# A nanobody against a PadR family regulator, side chain by side chain

Our target is a PadR family transcriptional regulator from Thermoprotei, possibly a single domain of it: MPKRRPRIKAVERFKKKLTIGNLWIYIIKILTLENPLKAYDVKKRLLDLYGIKPATVTVYAVLYKMCREGLIETVRVGGETLYRPTKRGVEALNEARKIIRNIENILE

Our binder is a nanobody, and it starts as: QVQLVESGGGLVQVGGSLRLSCVVSGSIFSSRLVGWYRQAPGKRREMVADITFLGDTNYAGSVKGRFTISRDNAKKTSYLQMNNVKPEDTGVYYCRLAGLDGYWGQGTQVTVSS

The predicted pose of the binder on its target:
Amino acid sequence: MPKRRPRIKAVERFKKKLTIGNLWIYIIKILTLENPLKAYDVKKRLLDLYGIKPATVTVYAVLYKMCREGLIETVRVGGETLYRPTKRGVEALNEARKIIRNIENILE
Amino acid sequence: QVQLVESGGGLVQVGGSLRLSCVVSGSIFSSRLVGWYRQAPGKRREMVADITFLGDTNYAGSVKGRFTISRDNAKKTSYLQMNNVKPEDTGVYYCRLAGLDGYWGQGTQVTVSS
Repeated sequence: MPKRRPRIKAVERFKKKLTIGNLWIYIIKILTLENPLKAYDVKKRLLDLYGIKPATVTVYAVLYKMCREGLIETVRVGGETLYRPTKRGVEALNEARKIIRNIENILE
Repeated sequence: QVQLVESGGGLVQVGGSLRLSCVVSGSIFSSRLVGWYRQAPGKRREMVADITFLGDTNYAGSVKGRFTISRDNAKKTSYLQMNNVKPEDTGVYYCRLAGLDGYWGQGTQVTVSS
């Protein structure tokens, strides 16, 4: 019986770079749909909406970096630290959309 | 707004095949994880298979190698190909589109008979 074709390694690396390697895109998108959110809820949304399963430490590291870059900001609600997008973060997401569109055009 | 309609269920003999379809109304289909779940009488609903917006698949151990999930973003449709079915595959099969609370279809009955 014929076997299923093996996965193409380059494509698998590409998927990882587009998901785990660029979580900030999906995090900003999530936060535009629902904010403010706890870090745990951001991780849950990555899984629930997109099937992206980063390690907990990775999510917290990315959120920290995004805060330092001014893409998101913290809000204190009931003693909890929550996150929301900034205007700079929404602008960055829009730039990413344009870049992805141009890449798609190259691949046509 | 978003509606999911499953179809293709019915009676199937042990060892046979059946293809379920889930048609989704709404442009968000192509951006979200799609899952198939099933519920046998008296049991909790369980995941059977899911597929990400990038086409990565995941299967419950009990169906791996027998079932294949796929999606066609142009038709806003997910398929579940069920091969070599067993009596334990009997149940109501539900399609789910990922969302904050998720979107569910009404389900389609699959009955495996000997």

Let's get our bearings at the site, numbering each chain sequentially, with no antibody scheme. One target helix ends in Asp48, Leu49 and Tyr50, then runs into a loop at Gly51. All three of the nanobody's binding loops, CDR1, CDR2 and CDR3, meet around this helix end. CDR2 also reaches the target's Tyr26 and Lys15, while CDR3 extends to its Glu34 and Arg45.

The structures here are computed, so every effect on binding is a prediction and none is a measurement. We compare each mutant with its parent, the best design up to that point.

## CDR1 at the helix end

We begin with Leu33Lys in CDR1. The binder's leucine rests against target Tyr50, and its backbone forms a hydrogen bond with the backbone of target Leu49. The mutant ranks about level with the parent, which we keep. Lysine retains the hydrogen bond and gives up the Tyr50 contact, suggesting that this bit of packing is dispensable.

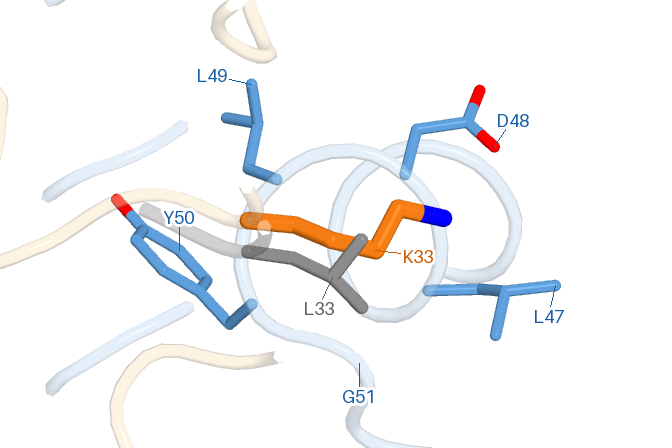
Leu33Lys beside target Leu47 to Gly51, with the old side chain in gray, the new one in orange and target residues in blue. Dashes in these pictures mark polar contacts in a single prediction; some don't hold up in repeat predictions, and the text doesn't count them.

Now take the same leucine, lying against target Tyr50, and make it aromatic: Leu33Tyr. This is predicted to impair binding. The model cannot place the mutant reliably, so we have no new contacts to read. Perhaps a rigid ring is harder to accommodate here than the more flexible leucine or lysine.

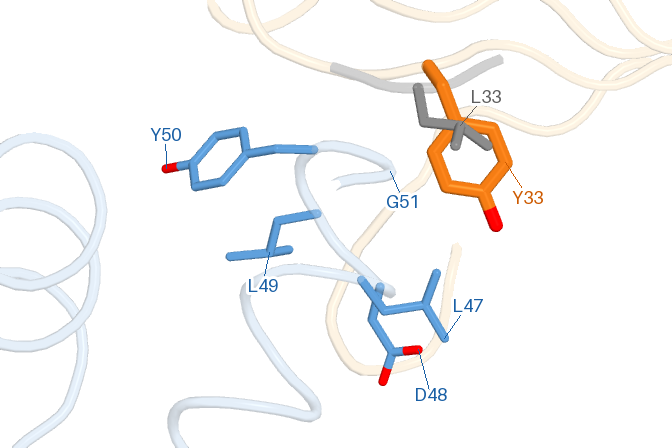
Leu33Tyr, shown with target Leu47, Asp48, Leu49, Tyr50 and Gly51.

## Across CDR2 and CDR3

Asp56Trp/Ala98Phe changes two loops at once. In CDR2, Asp56 forms a salt bridge with target Lys15, although it also lies near the like-charged Glu12. In CDR3, Ala98 touches target Leu49. By the model, this mutant is far less likely to bind, and no dependable complex emerges. Losing the salt bridge could be responsible, as could crowding from either ring, and we cannot separate the two replacements.

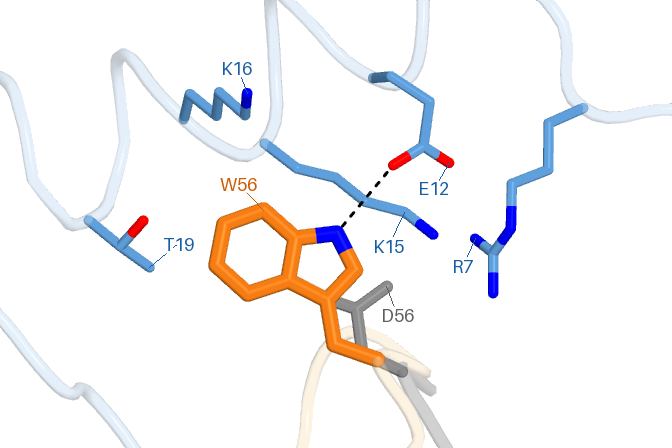
Asp56Trp, shown with target Arg7, Glu12, Lys15, Lys16 and Thr19.

Next is Asp101Asn, at a CDR3 position with no consistent contact with the target. It ranks higher and becomes the parent. The asparagine makes no lasting contact either, so contacts don't explain the gain. Removing a negative charge might alter the loop's shape or its electrostatics, but that is conjecture.

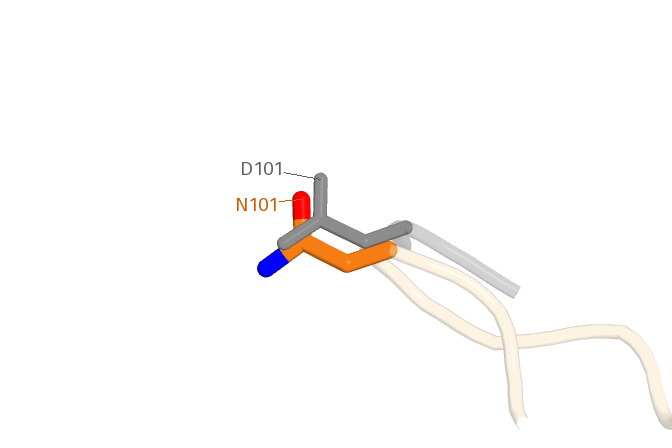
Asp101Asn, with no target residue near enough to draw.

## CDR2, CDR1 and the target's tyrosines

With Asn101 in place, consider Phe53Val. This CDR2 phenylalanine lies against two target rings, Tyr26 and Tyr50. The replacement is predicted to impair binding severely, and the nanobody's position becomes uncertain. Valine is still hydrophobic, but it is short and branched, and probably cannot supply the broad, flat surface that suits those tyrosines.

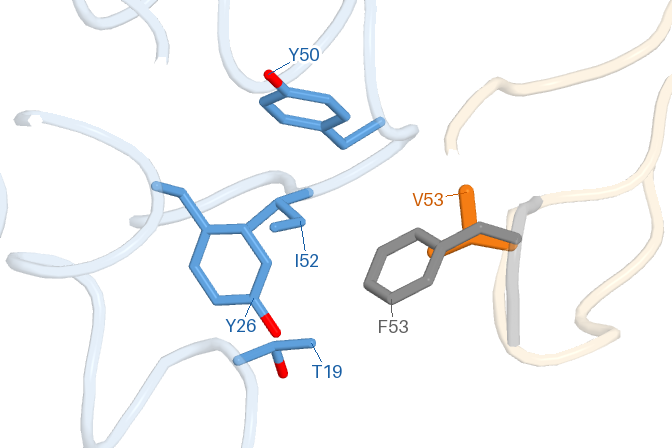
Phe53Val among target Thr19, Tyr26, Tyr50 and Ile52.

Ser31Tyr/Phe53Ile replaces that same ring, together with a CDR1 serine that only grazes target Leu49 and Tyr50. The pair ranks far below the parent, with no trustworthy arrangement to inspect. Loss of the phenylalanine is a reasonable suspect after the valine result, although the new tyrosine may contribute.

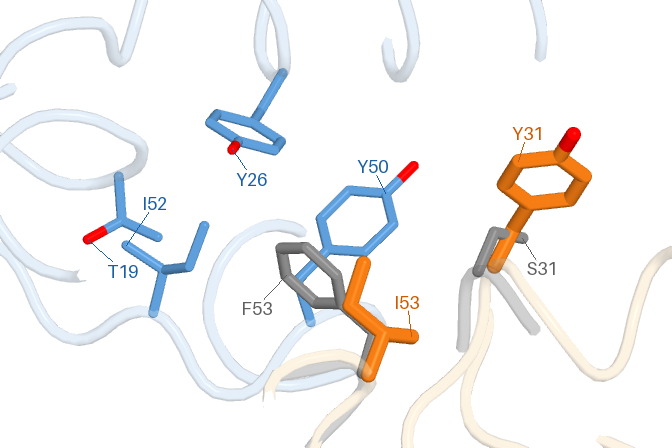
Ser31Tyr/Phe53Ile laid onto the earlier design's pose, with target Thr19, Tyr26, Tyr50 and Ile52.

One position earlier in CDR2, we have Thr52Asn. In the parent, the threonine only brushes target Tyr50 and Gly51. This replacement is predicted to improve binding, and we carry it forward. Asn52 makes a hydrogen bond to the backbone of target Gly51, and binder Asn58 gains one to target Lys53. Backbone groups at the end of a helix often lack partners, and the asparagine's amide seems well placed to serve one.

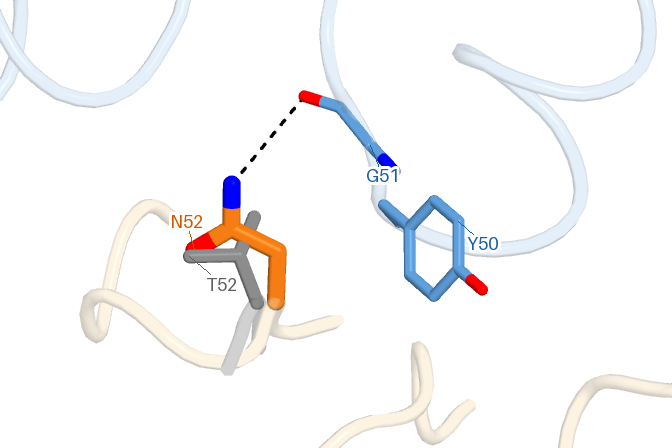
Thr52Asn next to target Tyr50 and Gly51.

Arg32Lys/Gly99Ala pairs two conservative replacements. Arg32 in CDR1 leans on target Leu49 and Tyr50, while Gly99 in CDR3 just skims Leu49. The model finds this mutant more likely to bind, so both replacements join the parent.

Notice how the contacts shift. Lys32 has no stable partner, and Ala99 still only skims Leu49. Binder Leu33 loses its backbone hydrogen bond but now packs against target Asp48, Leu49 and Gly51. Binder Phe53 lets go of target Tyr50 and Ile52 while keeping Tyr26. The gain may come from the loops settling differently, and we cannot assign it to either replacement alone.

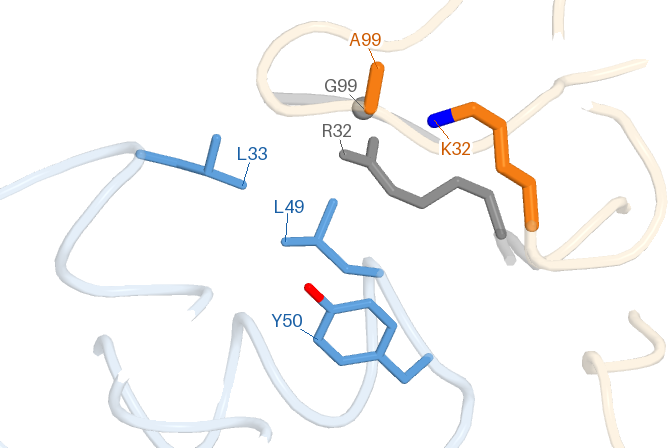
Arg32Lys/Gly99Ala, shown with the target's Leu33, Leu49 and Tyr50.

On this parent, Phe53Tyr adds a hydroxyl to the ring that contacts target Tyr26. The mutant ranks far lower. Yet the tyrosine keeps that packing and even adds a hydrogen bond to Tyr26, so the contacts offer no explanation. One possibility is that fitting the hydroxyl in, and stripping away its water, costs more than the bond returns.

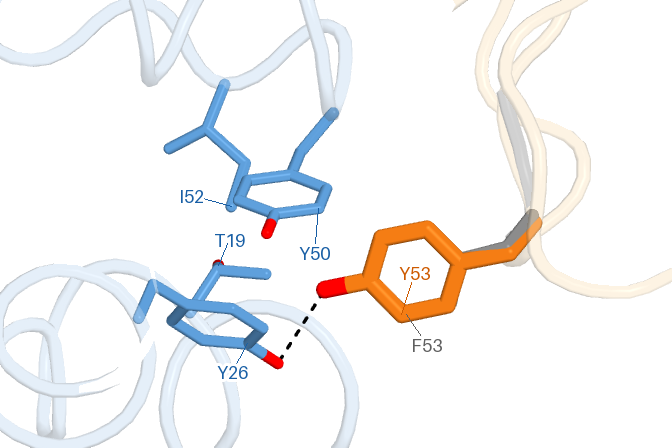
Phe53Tyr, shown with target Thr19, Tyr26, Tyr50 and Ile52.

What about Phe53Leu, which offers target Tyr26 an aliphatic side chain in place of the ring? Predicted binding is sharply impaired, and the model settles on no convincing complex. Taken with valine, this suggests that hydrophobicity is insufficient and that the ring's shape matters.

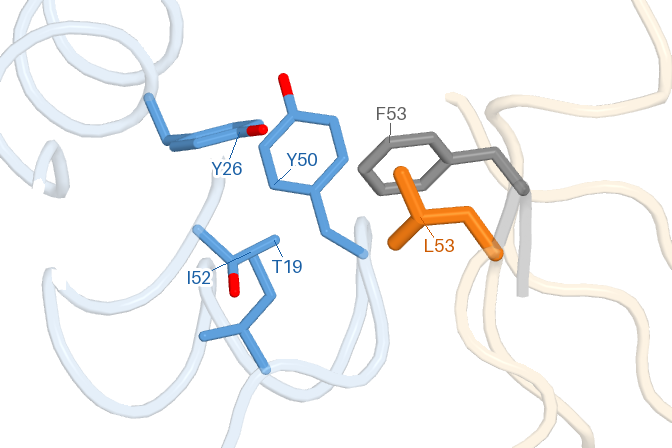
Phe53Leu among target Thr19, Tyr26, Tyr50 and Ile52.

## Around the helix end and its margins

In Leu33Phe/Gly55Arg, we replace the CDR1 leucine that sits against target Asp48, Leu49 and Gly51, along with a CDR2 glycine that has no regular target partner. This mutant is much less likely to bind, by the model. Phe33 keeps the leucine's contacts and adds target Tyr50, while Arg55 finds nothing to hold. Meanwhile, binder Asn52 loses a hydrogen bond that it makes to the Tyr50 backbone in the parent. The ring may disturb that bond, or CDR2 may miss its flexible glycine; this pair cannot tell us which.

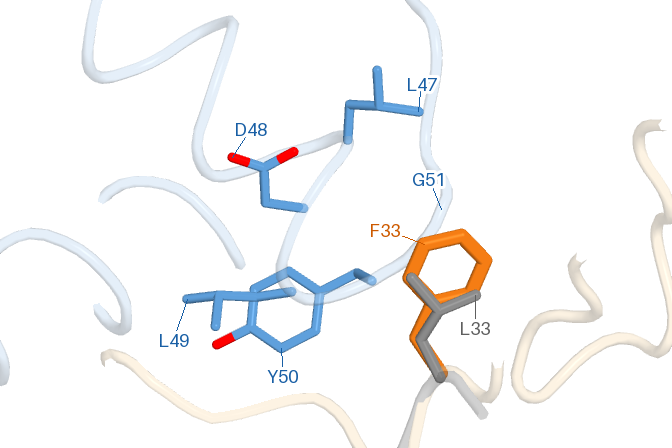
Leu33Phe beside the target stretch from Leu47 to Gly51.

Gly102Ala adds a methyl group at a CDR3 position that makes no sustained contact with the target. Predicted binding is essentially unchanged, and the parent stays. Alanine doesn't engage the target either, and the loop apparently has room for it.

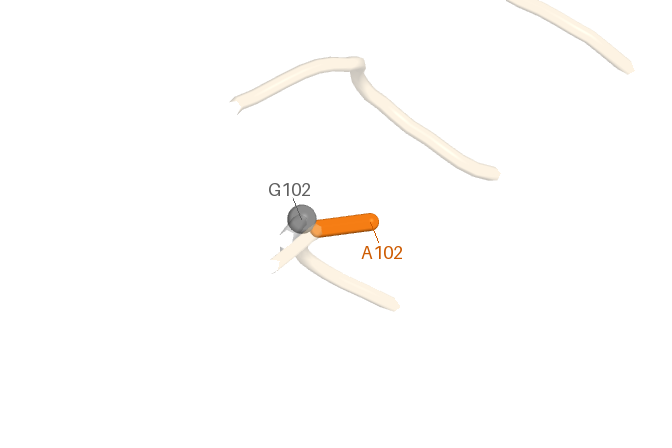
Gly102Ala, with no target residue within drawing distance.

Phe53Asp puts a short, charged side chain where the ring meets target Tyr26. It ranks far below the parent, and its placement on the target is unreliable. A carboxylate prefers water and offers little nonpolar surface, so it is probably a poor substitute for aromatic packing.

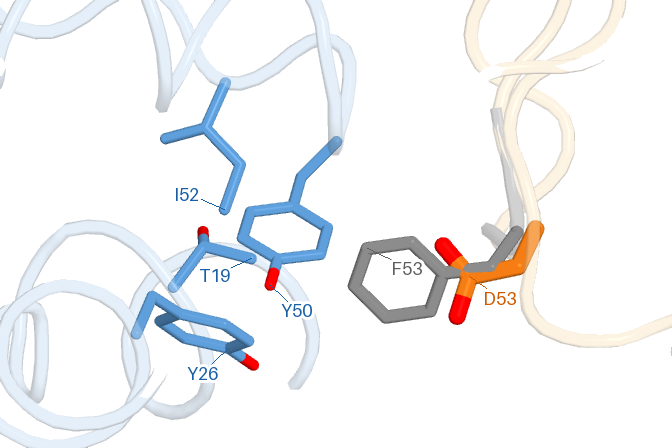
Phe53Asp laid onto the earlier design's pose, with target Thr19, Tyr26, Tyr50 and Ile52.

Leu33Lys/Gly102Ala combines two replacements we have met separately. Here the leucine touches target Asp48, Leu49 and Gly51, and the glycine has no steady partner. The mutant is about as likely to bind as the parent, by the model, and is not kept. Lys33 packs against target Asp48 and forms hydrogen bonds to the backbones of Leu47 and Asp48. An amine suits the exposed carbonyls at a helix end, which may make up for the lost packing.

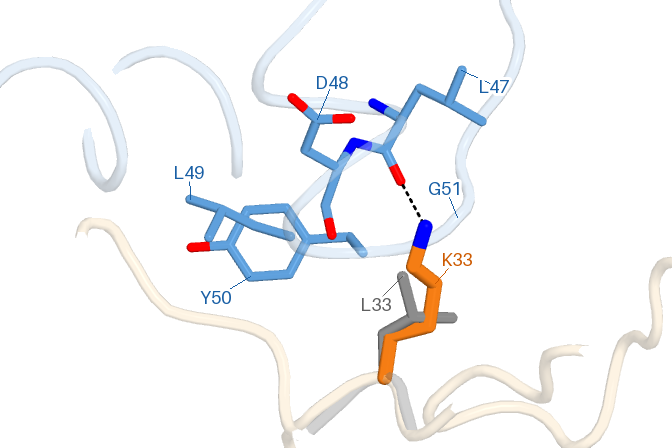
Leu33Lys, shown with target Leu47, Asp48, Leu49, Tyr50 and Gly51.

## CDR2 on either side of Phe53

Leu54Phe enlarges a residue that packs against target Lys15 and also hydrogen bonds to it through the binder's backbone. The replacement is predicted to impair binding greatly. Both interactions survive, and the ring adds contacts with target Leu18 and Thr19, so no lost contact accounts for the result. The extra bulk may strain the way CDR2 sits against this helix.

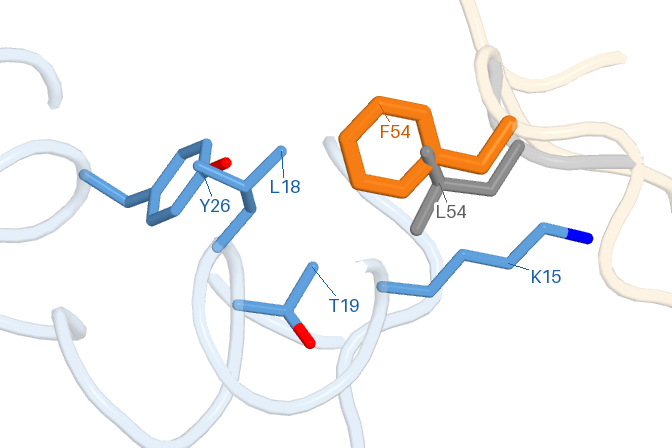
Leu54Phe near target Lys15, Leu18, Thr19 and Tyr26.

Asn52Gln keeps the amide and moves it out by one methylene. In the parent, the asparagine hydrogen bonds to the backbones of both target Tyr50 and Gly51. The mutant ranks far lower, with no well-defined complex. Reach is the likely issue: threonine makes only light contact, asparagine meets the backbone, and glutamine may overshoot it.

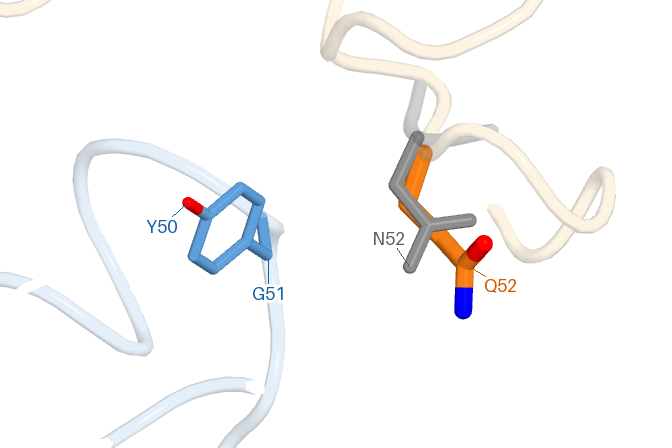
Asn52Gln next to target Tyr50 and Gly51.

## CDR3 and CDR1 around target Leu49

Over in CDR3, we come to Leu100Trp. The leucine lies against the target's own Leu33 and Glu34, and its backbone hydrogen bonds to target Arg45. By the model, binding becomes far less likely. Tryptophan spreads across target Ile30, Leu33, Glu34, Arg45 and Leu49, but the hydrogen bond is gone. Making room for the indole may pull the binder's backbone out of position.

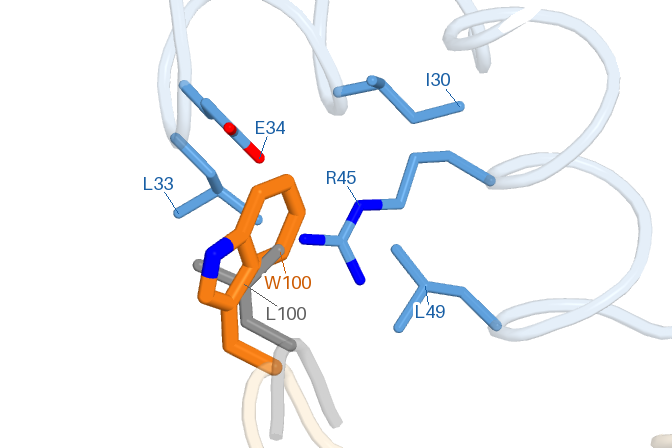
Leu100Trp among the target's Ile30, Leu33, Glu34, Arg45 and Leu49.

Ala98Arg exchanges a methyl group resting on target Leu49 for a long, positively charged chain. Predicted binding is heavily impaired. The arginine packs against target Asp48 and forms a salt bridge with it, while the Leu49 contact disappears. A surface salt bridge often earns little, and this position probably suits a small nonpolar residue. That would also fit the earlier mutant containing Ala98Phe.

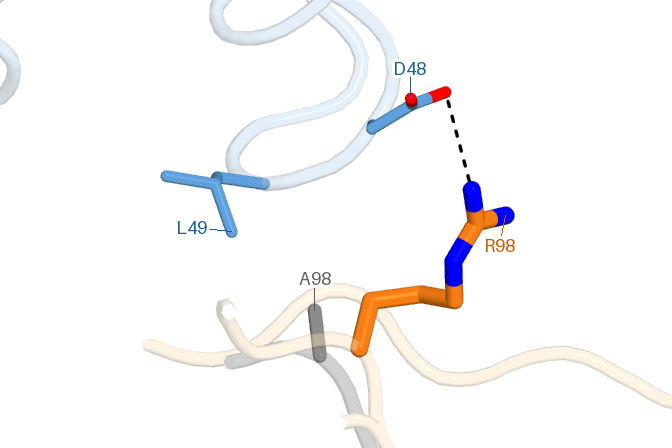
Ala98Arg beside target Asp48 and Leu49.

Back in CDR1, Leu33Phe now comes alone, replacing the leucine that contacts target Asp48, Leu49 and Gly51. It ranks far below the parent. The ring lies on target Tyr50 and Gly51, binder Asn52 loses its bond to the Tyr50 backbone, and binder Leu100 loses contact with target Leu33. So this replacement is enough for a large predicted loss without Gly55Arg, plausibly because the ring unsettles both neighboring loops.

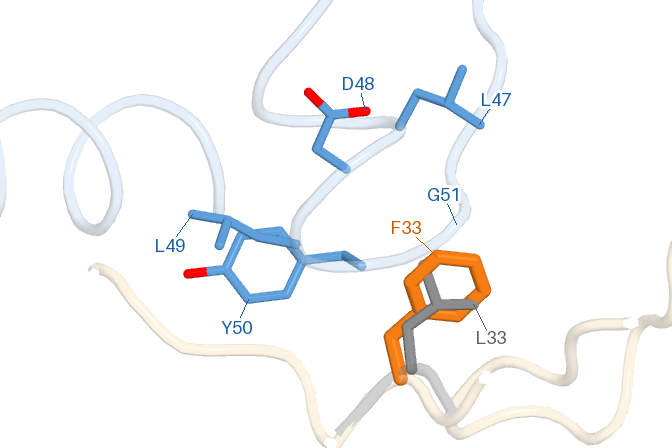
Leu33Phe, shown with target Leu47, Asp48, Leu49, Tyr50 and Gly51.

## The interface as a whole

The best design overall is Arg32Lys/Thr52Asn/Gly99Ala/Asp101Asn. It ranks far higher than the starting nanobody, and the model is confident about its interface.

Here is its sequence: QVQLVESGGGLVQVGGSLRLSCVVSGSIFSSKLVGWYRQAPGKRREMVADINFLGDTNYAGSVKGRFTISRDNAKKTSYLQMNNVKPEDTGVYYCRLAALNGYWGQGTQVTVSS

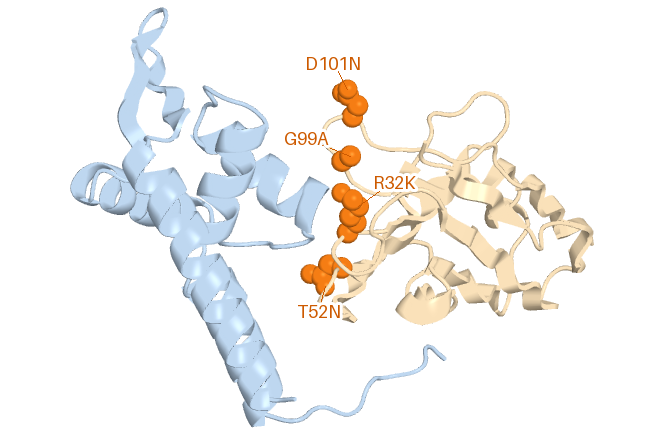
The whole final complex, with the target in pale blue, the binder in pale orange and side chains that differ from the start as orange spheres.

So what does this target want from a binder? In CDR2, the predictions favor a short amide, Asn52, for the backbone of target Tyr50 and Gly51, and a plain phenyl ring, Phe53, against target Tyr26. They prefer leucine to phenylalanine at position 54, beside target Lys15. Binder Asp56 and Asn58 supply polar partners for target Lys15 and Lys53, although neither is tested alone.

At binder position 33, the predictions favor leucine against the helix end, with lysine about equal. In CDR3, they favor a small Ala98 on target Leu49 and a medium-sized Leu100 whose backbone can reach target Arg45. They also prefer neutral Asn101 to aspartate, and Lys32 with Ala99 as a pair, though these residues make little direct contact.

What they advise against is an aromatic ring at binder position 33, a longer amide at 52, an aliphatic, acidic or hydroxyl-bearing residue at 53, and extra bulk at 54, 98 or 100. Several of those mutants gain contacts and still rank far lower. On this surface, the predictions favor side chains that fit the available space and leave their neighbors' interactions in place.